Researcher: Arginine is the signature residue of this site, recurring across a helical face of the target, a hemerythrin-like domain-containing protein from Actinomycetota.

The target sequence is MSDLIHELESEHASLVDSFNKIKRLEINSDGAPVQLQSIKVALLAHLKKENETVYPKLREESFNNLQLQRILDLFARDIVRLATVFIQFLDRYSHGGSQSDYTRDINRLSMIMSAFARREEDIIFSAYKDFTIGRAA

The starting minibinder is SIDELMDKLEELYDEIMDLIENFDDDDDDKKKKILKKIKKFLKILVKLIEKIIKKKKFSKELYLYIAYAKDQLNFFRYFVKNN

A model of the two together, with the target as the first chain:
Amino acid sequence: MSDLIHELESEHASLVDSFNKIKRLEINSDGAPVQLQSIKVALLAHLKKENETVYPKLREESFNNLQLQRILDLFARDIVRLATVFIQFLDRYSHGGSQSDYTRDINRLSMIMSAFARREEDIIFSAYKDFTIGRAA
Amino acid sequence: SIDELMDKLEELYDEIMDLIENFDDDDDDKKKKILKKIKKFLKILVKLIEKIIKKKKFSKELYLYIAYAKDQLNFFRYFVKNN
Repeated sequence: MSDLIHELESEHASLVDSFNKIKRLEINSDGAPVQLQSIKVALLAHLKKENETVYPKLREESFNNLQLQRILDLFARDIVRLATVFIQFLDRYSHGGSQSDYTRDINRLSMIMSAFARREEDIIFSAYKDFTIGRAA
Repeated sequence: SIDELMDKLEELYDEIMDLIENFDDDDDDKKKKILKKIKKFLKILVKLIEKIIKKKKFSKELYLYIAYAKDQLNFFRYFVKNN
């Protein structure tokens, strides 16, 4: 198993854990902005890393493979949607807000994040390993 | 055709995700609209699988596409169950 995929899977687990922890965050507390900013930095760094490593390699391998191109286009849109929803969430709560609204919104965002992470691991990381590990012979 | 069914699935996916991203807790009409689109998504996915089998168009990439669509359906159902 490549070190890159192991790192990305570890980052998924860490992000999912972080989203679960902030479900209990008191949104109007003095520490809330720092915790939200920490998750923002981690998520955006993770998305940047995979966009600069895994996805370019798969795009290269998708030459003359229209179905793989279609799958990659779907994931590209998924990444944009996740980032957009997350930034909108952060903008909404940057100065506090309703605790019940925050709890609802973070629970939904956590579901979206977890589904995205699982989908990437099952499809994208699996495909990436096929192209990189299968060539080790 | 297989491509036409895939285009329709992708259109429905975008429509459902737009509704989910803008969903209000007490909007029963929007929830009903999401459920109707999920049923249509499932119907088209079944048609796609049947057509792939009939035409014997098995490939790894088509398998991955089906896996993606099934995961999306599972997420849609999970969302509705928890909202």

How do they meet?

Modeller: All structures and binding outcomes here are computed rather than measured. The binder's first helix lays acidic side chains along target Arg70, Arg77 and Arg81, while its third helix sets aromatic rings against target Leu74, Met111 and their neighbours. Each trial is compared with the template, the best design so far.

Researcher: The first trial is L62Y. Is it predicted to be better, worse or a tie?

Modeller: A tie. Leucine and tyrosine at this third-helix position both rest against target Gln67, and the ring finds no new partner. The template keeps Leu62.

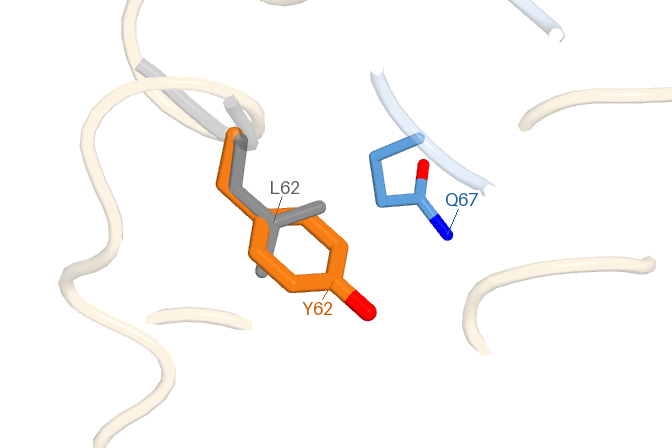
L62Y beside target Gln67, with the old side chain gray, the new one orange and target residues blue. Here and below, any dashes link polar atoms that lie close in one sampled model; only those that persist from model to model count as bonds in the text.

Researcher: Does D25P/F58Y/Y65H improve predicted recognition of the target?

Modeller: No, it worsens sharply. Proline in the binder's loop gives up Asp25's salt bridges to target Arg104 and Arg108. Binder His65 hydrogen-bonds to the backbone of target Gln67 and touches Arg70 and Ile71, but leaves the nonpolar Leu74 that tyrosine covered. Position 58 has no lasting target contact either way. The lost charge pairing and cover may both matter.

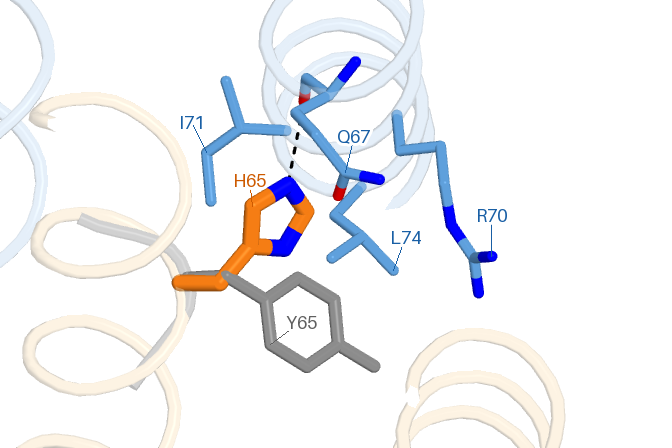
Y65H with target Gln67, Arg70, Ile71 and Leu74.

Researcher: True or false: Y68F changes predicted binding very little.

Modeller: False; it deteriorates. This third-helix ring still lies against target Leu74, Phe75, Arg119 and Ile123, but the hydrogen bond to target Asp78 is gone. Only the hydroxyl differs, which suggests that the carboxylate needs a polar partner beside this greasy patch.

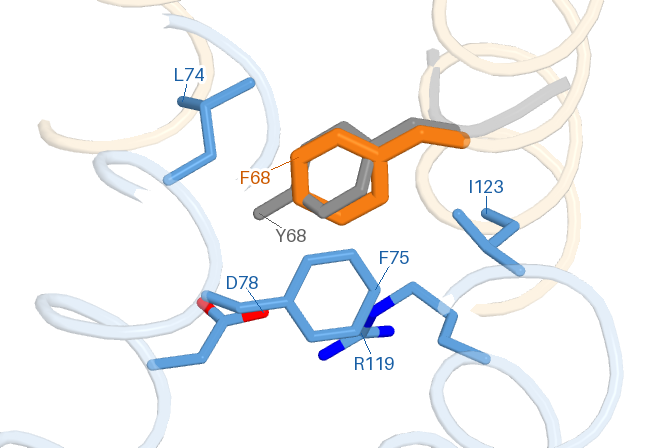
Y68F among target Leu74, Phe75, Asp78, Arg119 and Ile123.

Researcher: Is E10F/D14Y/K60E a gain, a loss or neutral in the predictions?

Modeller: A large loss, with no reliable placement of the binder. In the template, binder Glu10 pairs with target Arg70, Asp14 with Arg77 and Arg81, and Lys60 with Asp130. Removing these acids and reversing the lysine's charge plausibly spoils the electrostatic match, though no single substitution can be blamed.

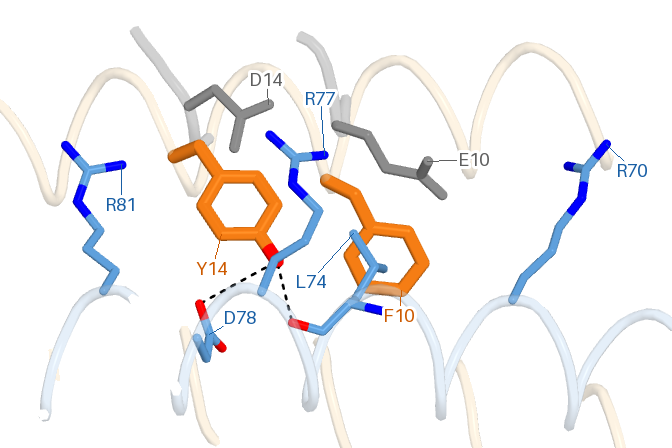
E10F and D14Y with target Arg70, Leu74, Arg77, Asp78 and Arg81.

Researcher: How would you tag E10V/F75L/N83F: better, worse or tie?

Modeller: Worse, as modelled. Binder Val10 still touches target Leu74 but cannot pair with Arg70. Binder Leu75 retains target Met111 and Ala115 without reaching Ile112 as the larger ring did. At the binder's C-terminus, Phe83 forfeits the hydrogen bond to target Arg108. Any of these could contribute.

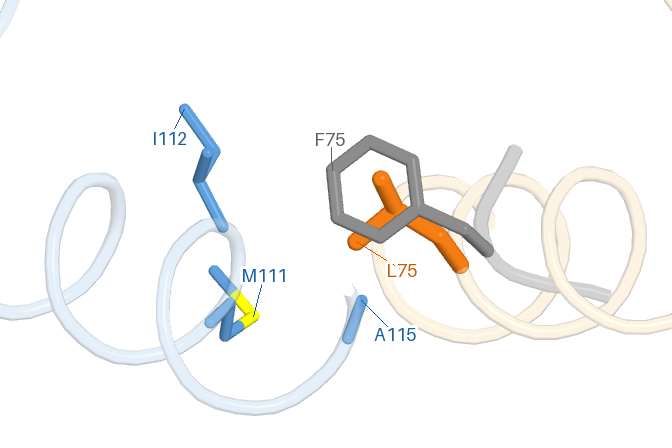
F75L against target Met111, Ile112 and Ala115.

Researcher: Is D7N expected to improve recognition?

Modeller: No; recognition is essentially unaffected. A first-helix salt bridge to target Arg70 becomes a hydrogen bond, perhaps enough with binder Glu10 still supplying a charge. Elsewhere, binder Asn83 loses its hydrogen bond to target Arg108. The template keeps Asp7.

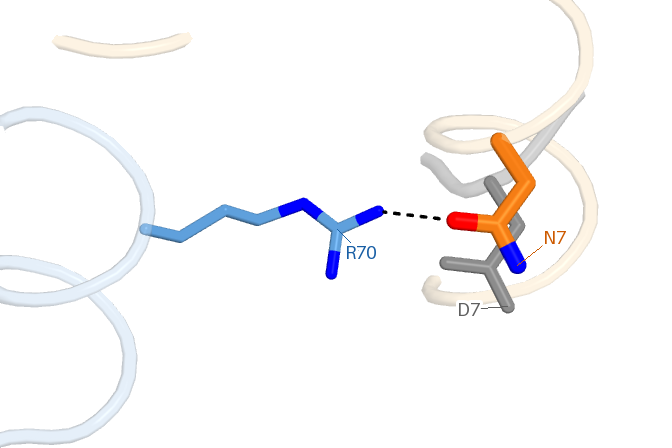
D7N beside target Arg70.

Researcher: Would it be true to say M6D/D71E/Q72D hardly alters predicted binding?

Modeller: No; it falls steeply, and the complex has no dependable arrangement. In the template, binder Met6 lies against target Gln67 and Arg70, binder Asp71 pairs with Arg118 and Arg119, and binder Gln72 grazes Asp78 and Arg119. A new acid near target Asp78 might be repelled, but the trial cannot separate the causes.

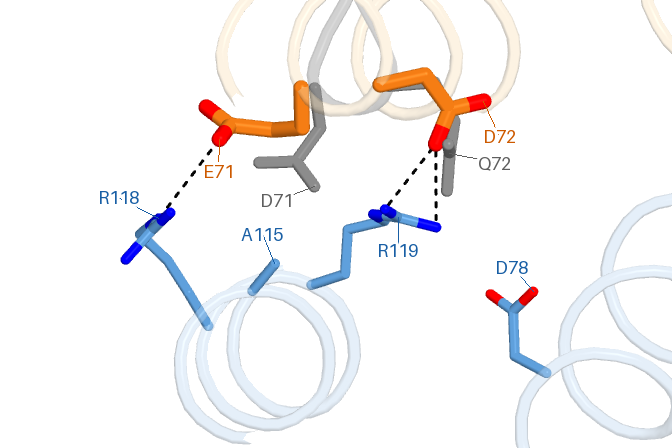
D71E and Q72D with target Asp78, Ala115, Arg118 and Arg119.

Researcher: Gain, loss or neutral for M6Q?

Modeller: A predicted gain, making this the new template. Glutamine keeps methionine's contact with target Arg70 and adds a hydrogen bond to target Gln67. A long, neutral amide seems well suited to this polar spot, even though binder Asp25 loses its bridge to target Arg104.

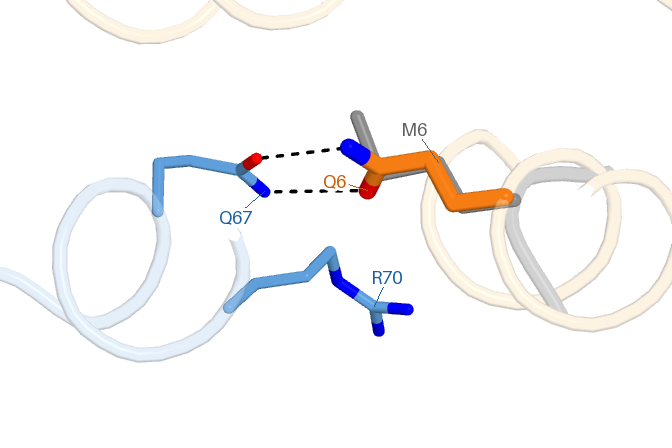
M6Q with target Gln67 and Arg70.

Researcher: Is L62I better, worse or tied?

Modeller: Tied in the predictions, so Leu62 stays. Isoleucine touches target Gln67 just as leucine and tyrosine do, suggesting that shape matters little here. Binder Asp25 regains target Arg104 without evident benefit.

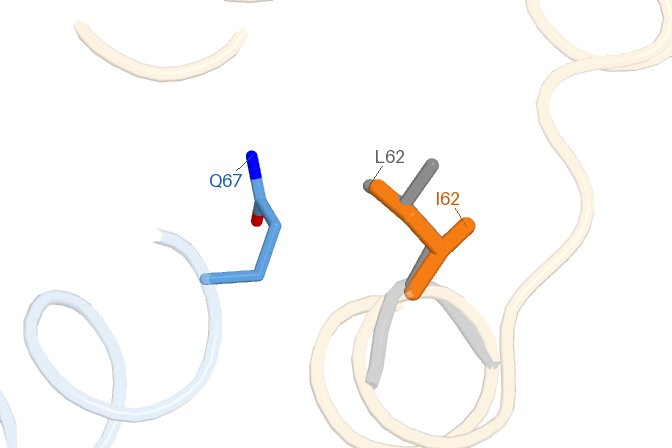
L62I beside target Gln67.

Researcher: Does Q72R confer better recognition?

Modeller: Yes, predicted recognition improves, and Arg72 joins the template. Glutamine only brushed target Arg119, whereas arginine lies against it. Their like charges are close, but arginines can stack, and the added contact may outweigh the repulsion. Binder Leu64 also reaches target Ile123 and Asp25 regains Arg104, though L62I did the same without gaining.

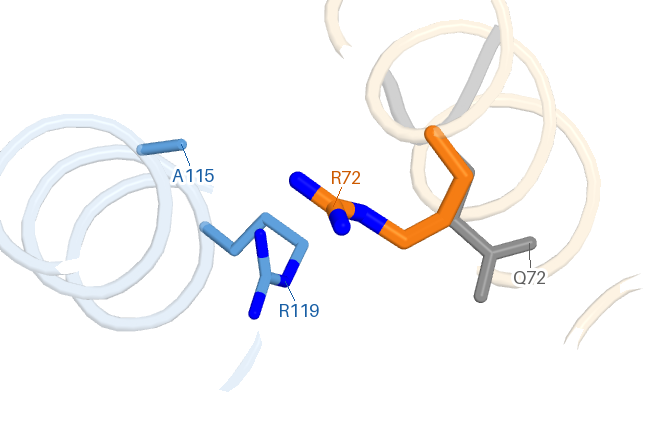
Q72R near target Ala115 and Arg119.

Researcher: True or false: D3E makes little difference to predicted binding.

Modeller: True. Near the binder's N-terminus, Asp3 forms a salt bridge with target Arg70, while the longer glutamate only skims it. Binder Asp7 and Glu10 probably make that bridge dispensable. Asp3 remains.

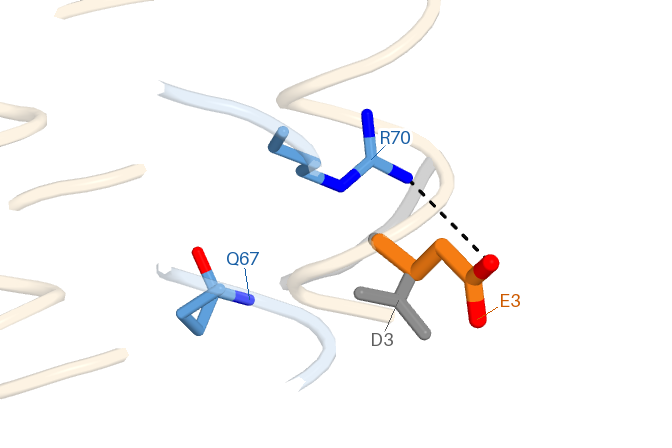
D3E near target Gln67 and Arg70.

Researcher: Would you label F79Y a gain, a loss or neutral?

Modeller: Neutral, as computed, so Phe79 stays. Either ring sits against target Arg108 and Met111 late in the third helix, and the hydroxyl adds no bond. The binder's loop trades contacts: Phe23 gains target Val85, Asp105 and Ile112, while Asp25 loses Arg104 and Arg108.

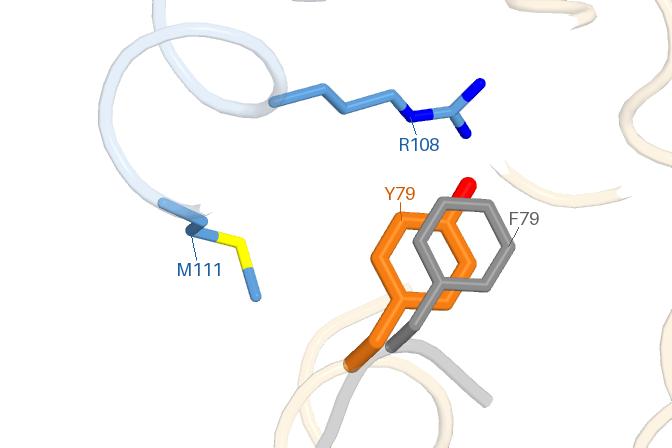
F79Y against target Arg108 and Met111.

Researcher: And which tag fits N83R?

Modeller: Far worse, by prediction. Binder Asn83 hydrogen-bonds to target Arg108, whereas arginine finds no stable contact. D7N lost that bond harmlessly, so its loss alone seems insufficient. Repulsion from target Arg108 may contribute, although Q72R shows that positive charge is not unwelcome everywhere.

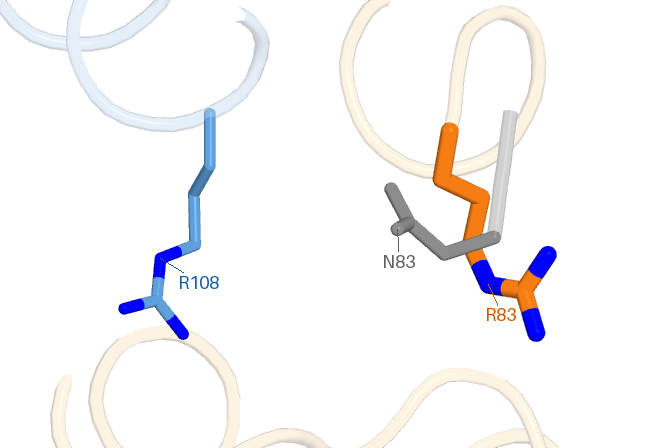
N83R near target Arg108.

Researcher: Does Q6M/K55E/Y65F improve recognition?

Modeller: No, predicted recognition worsens. Binder Met6 gives back the hydrogen bond to target Gln67. Binder Phe65 keeps target Arg70 and Leu74 but loses Ile71, and position 55, in the second helix, stays clear of the target. Undoing M6Q is a likely contributor, though the others may share the cost.

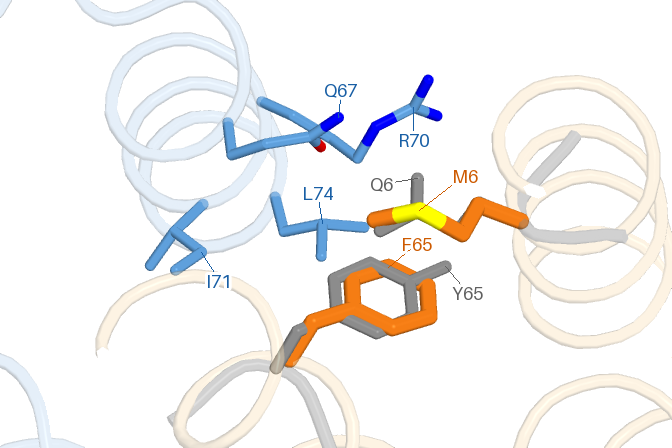
Q6M and Y65F with target Gln67, Arg70, Ile71 and Leu74.

Researcher: True or false: E21L leaves predicted binding much as it is.

Modeller: False; it deteriorates greatly. At the end of the first helix, leucine keeps contact with target Arg81 and Val85 and adds Leu82, but cannot form glutamate's salt bridge to Arg81. In the adjoining loop, binder Phe23 loses its backbone hydrogen bond to target Arg108, and Asp25 loses its bridges. Glu21 may anchor this end in a way that extra nonpolar contact cannot.

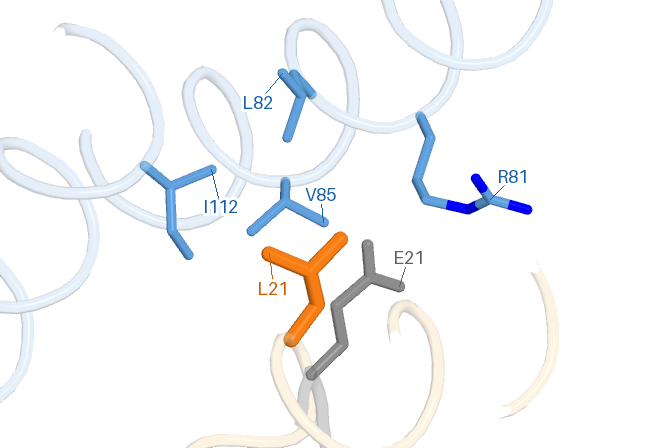
E21L with target Arg81, Leu82, Val85 and Ile112.

Researcher: What label goes on D7W/L62H/Y68T?

Modeller: A large predicted loss. Binder Trp7 abandons target Arg70, while His62 still touches Gln67. The short Thr68 retains target Phe75 and Ile123 but loses Leu74, Arg119 and the hydrogen bond to Asp78. Binder Arg72 pairs with Asp78 instead, without rescuing the design. Given Y68F, I suspect Y68T most, though it is not isolated here.

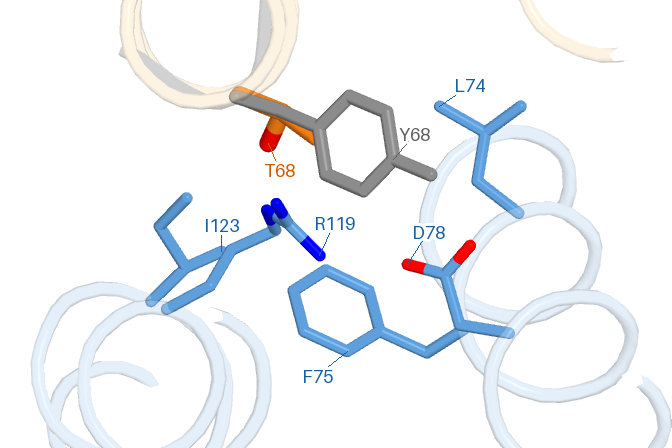
Y68T among target Leu74, Phe75, Asp78, Arg119 and Ile123.

Researcher: Better, worse or tie for E61M?

Modeller: A predicted tie. Early in the third helix, methionine keeps contact with target Gln67 and Leu68 but drops glutamate's hydrogen bond to target Asn65. That bond appears to be optional. The template retains Glu61.

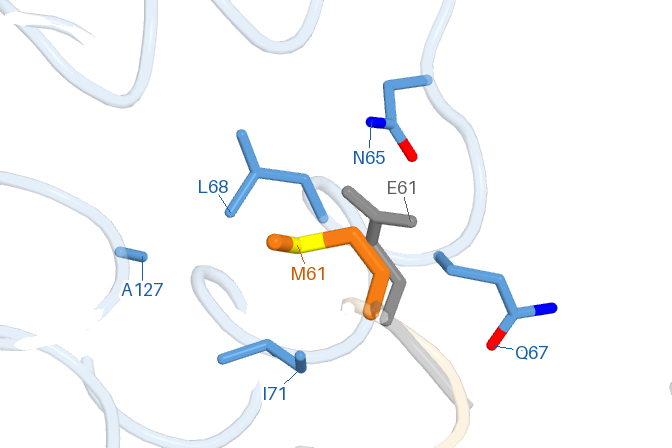
E61M near target Asn65, Gln67, Leu68, Ile71 and Ala127.

Researcher: Is recognition improved by K51E/D71E/R72N?

Modeller: Yes, it is predicted to improve, and all three enter the template. Binder Glu71 exchanges aspartate's salt bridge with target Arg119 for a hydrogen bond to that residue's backbone, despite nearing the like-charged Asp122. Binder Asn72 hydrogen-bonds to Arg119, replacing the close pair of positive charges. Position 51 stays off the interface, though its new charge may suit an arginine-rich target. Credit belongs to the set: D71E also appeared with M6D/Q72D, so its company seems to matter.

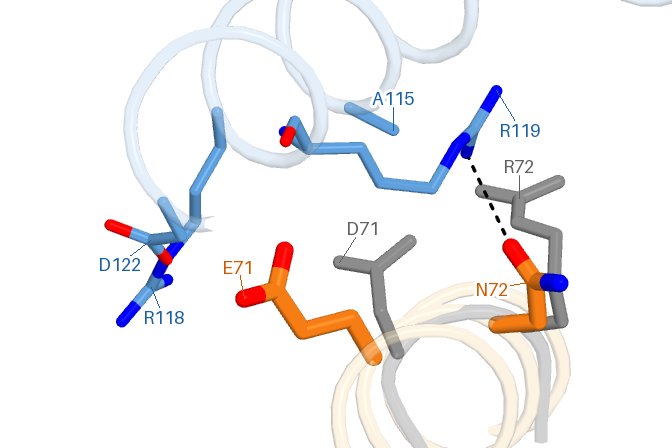
D71E and R72N with target Ala115, Arg118, Arg119 and Asp122.

Researcher: True or false: on this template, D3E changes predicted binding very little.

Modeller: True. Glutamate again gives up the salt bridge to target Arg70, only grazing it and Gln67, with no apparent penalty. Asp3 stays.

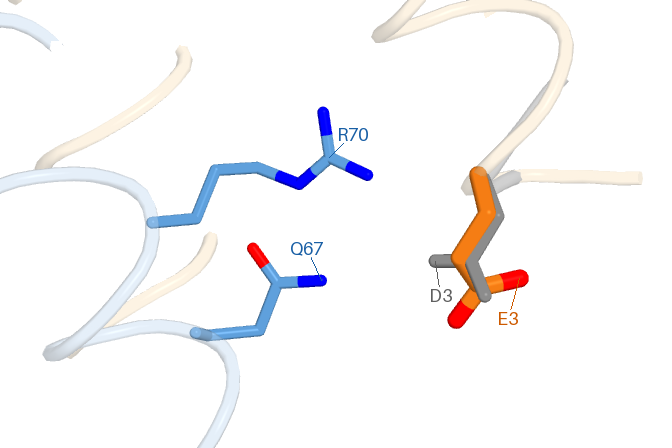
D3E beside target Gln67 and Arg70.

Researcher: Which design is best overall?

Modeller: The one carrying M6Q/K51E/D71E/Q72N, with position 72 having passed through arginine. It is predicted to bind far better than the start, with a confidently modelled interface.

Its sequence is SIDELQDKLEELYDEIMDLIENFDDDDDDKKKKILKKIKKFLKILVKLIEEIIKKKKFSKELYLYIAYAKENLNFFRYFVKNN

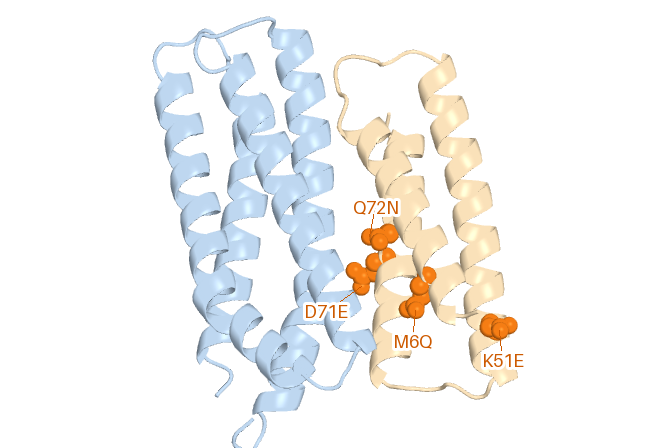
The final complex, with the target pale blue, the binder pale orange and side chains that differ from the start as orange spheres.

Researcher: So what does this target want from a binder?

Modeller: The predictions favor an acidic first helix facing target Arg70, Arg77 and Arg81. Binder Glu21 has the clearest support, while Glu10 and Asp14 were only replaced in combinations. Position 6 favors glutamine, which hydrogen-bonds to target Gln67.

On the third helix, they favor binder Tyr68, with its ring on the nonpolar patch and its hydroxyl on target Asp78. The best design also keeps binder Tyr65 over target Leu74 and Phe75 over Met111, Ile112 and Ala115, and meets target Arg119 with binder Glu71 and Asn72. Binder positions 3, 7, 61, 62 and 79 tolerate the single substitutions tried.

Avoid removing Tyr68's hydroxyl, trading Glu21's charge for a greasy side chain, putting arginine at binder position 83 beside target Arg108, or breaking several salt bridges at once.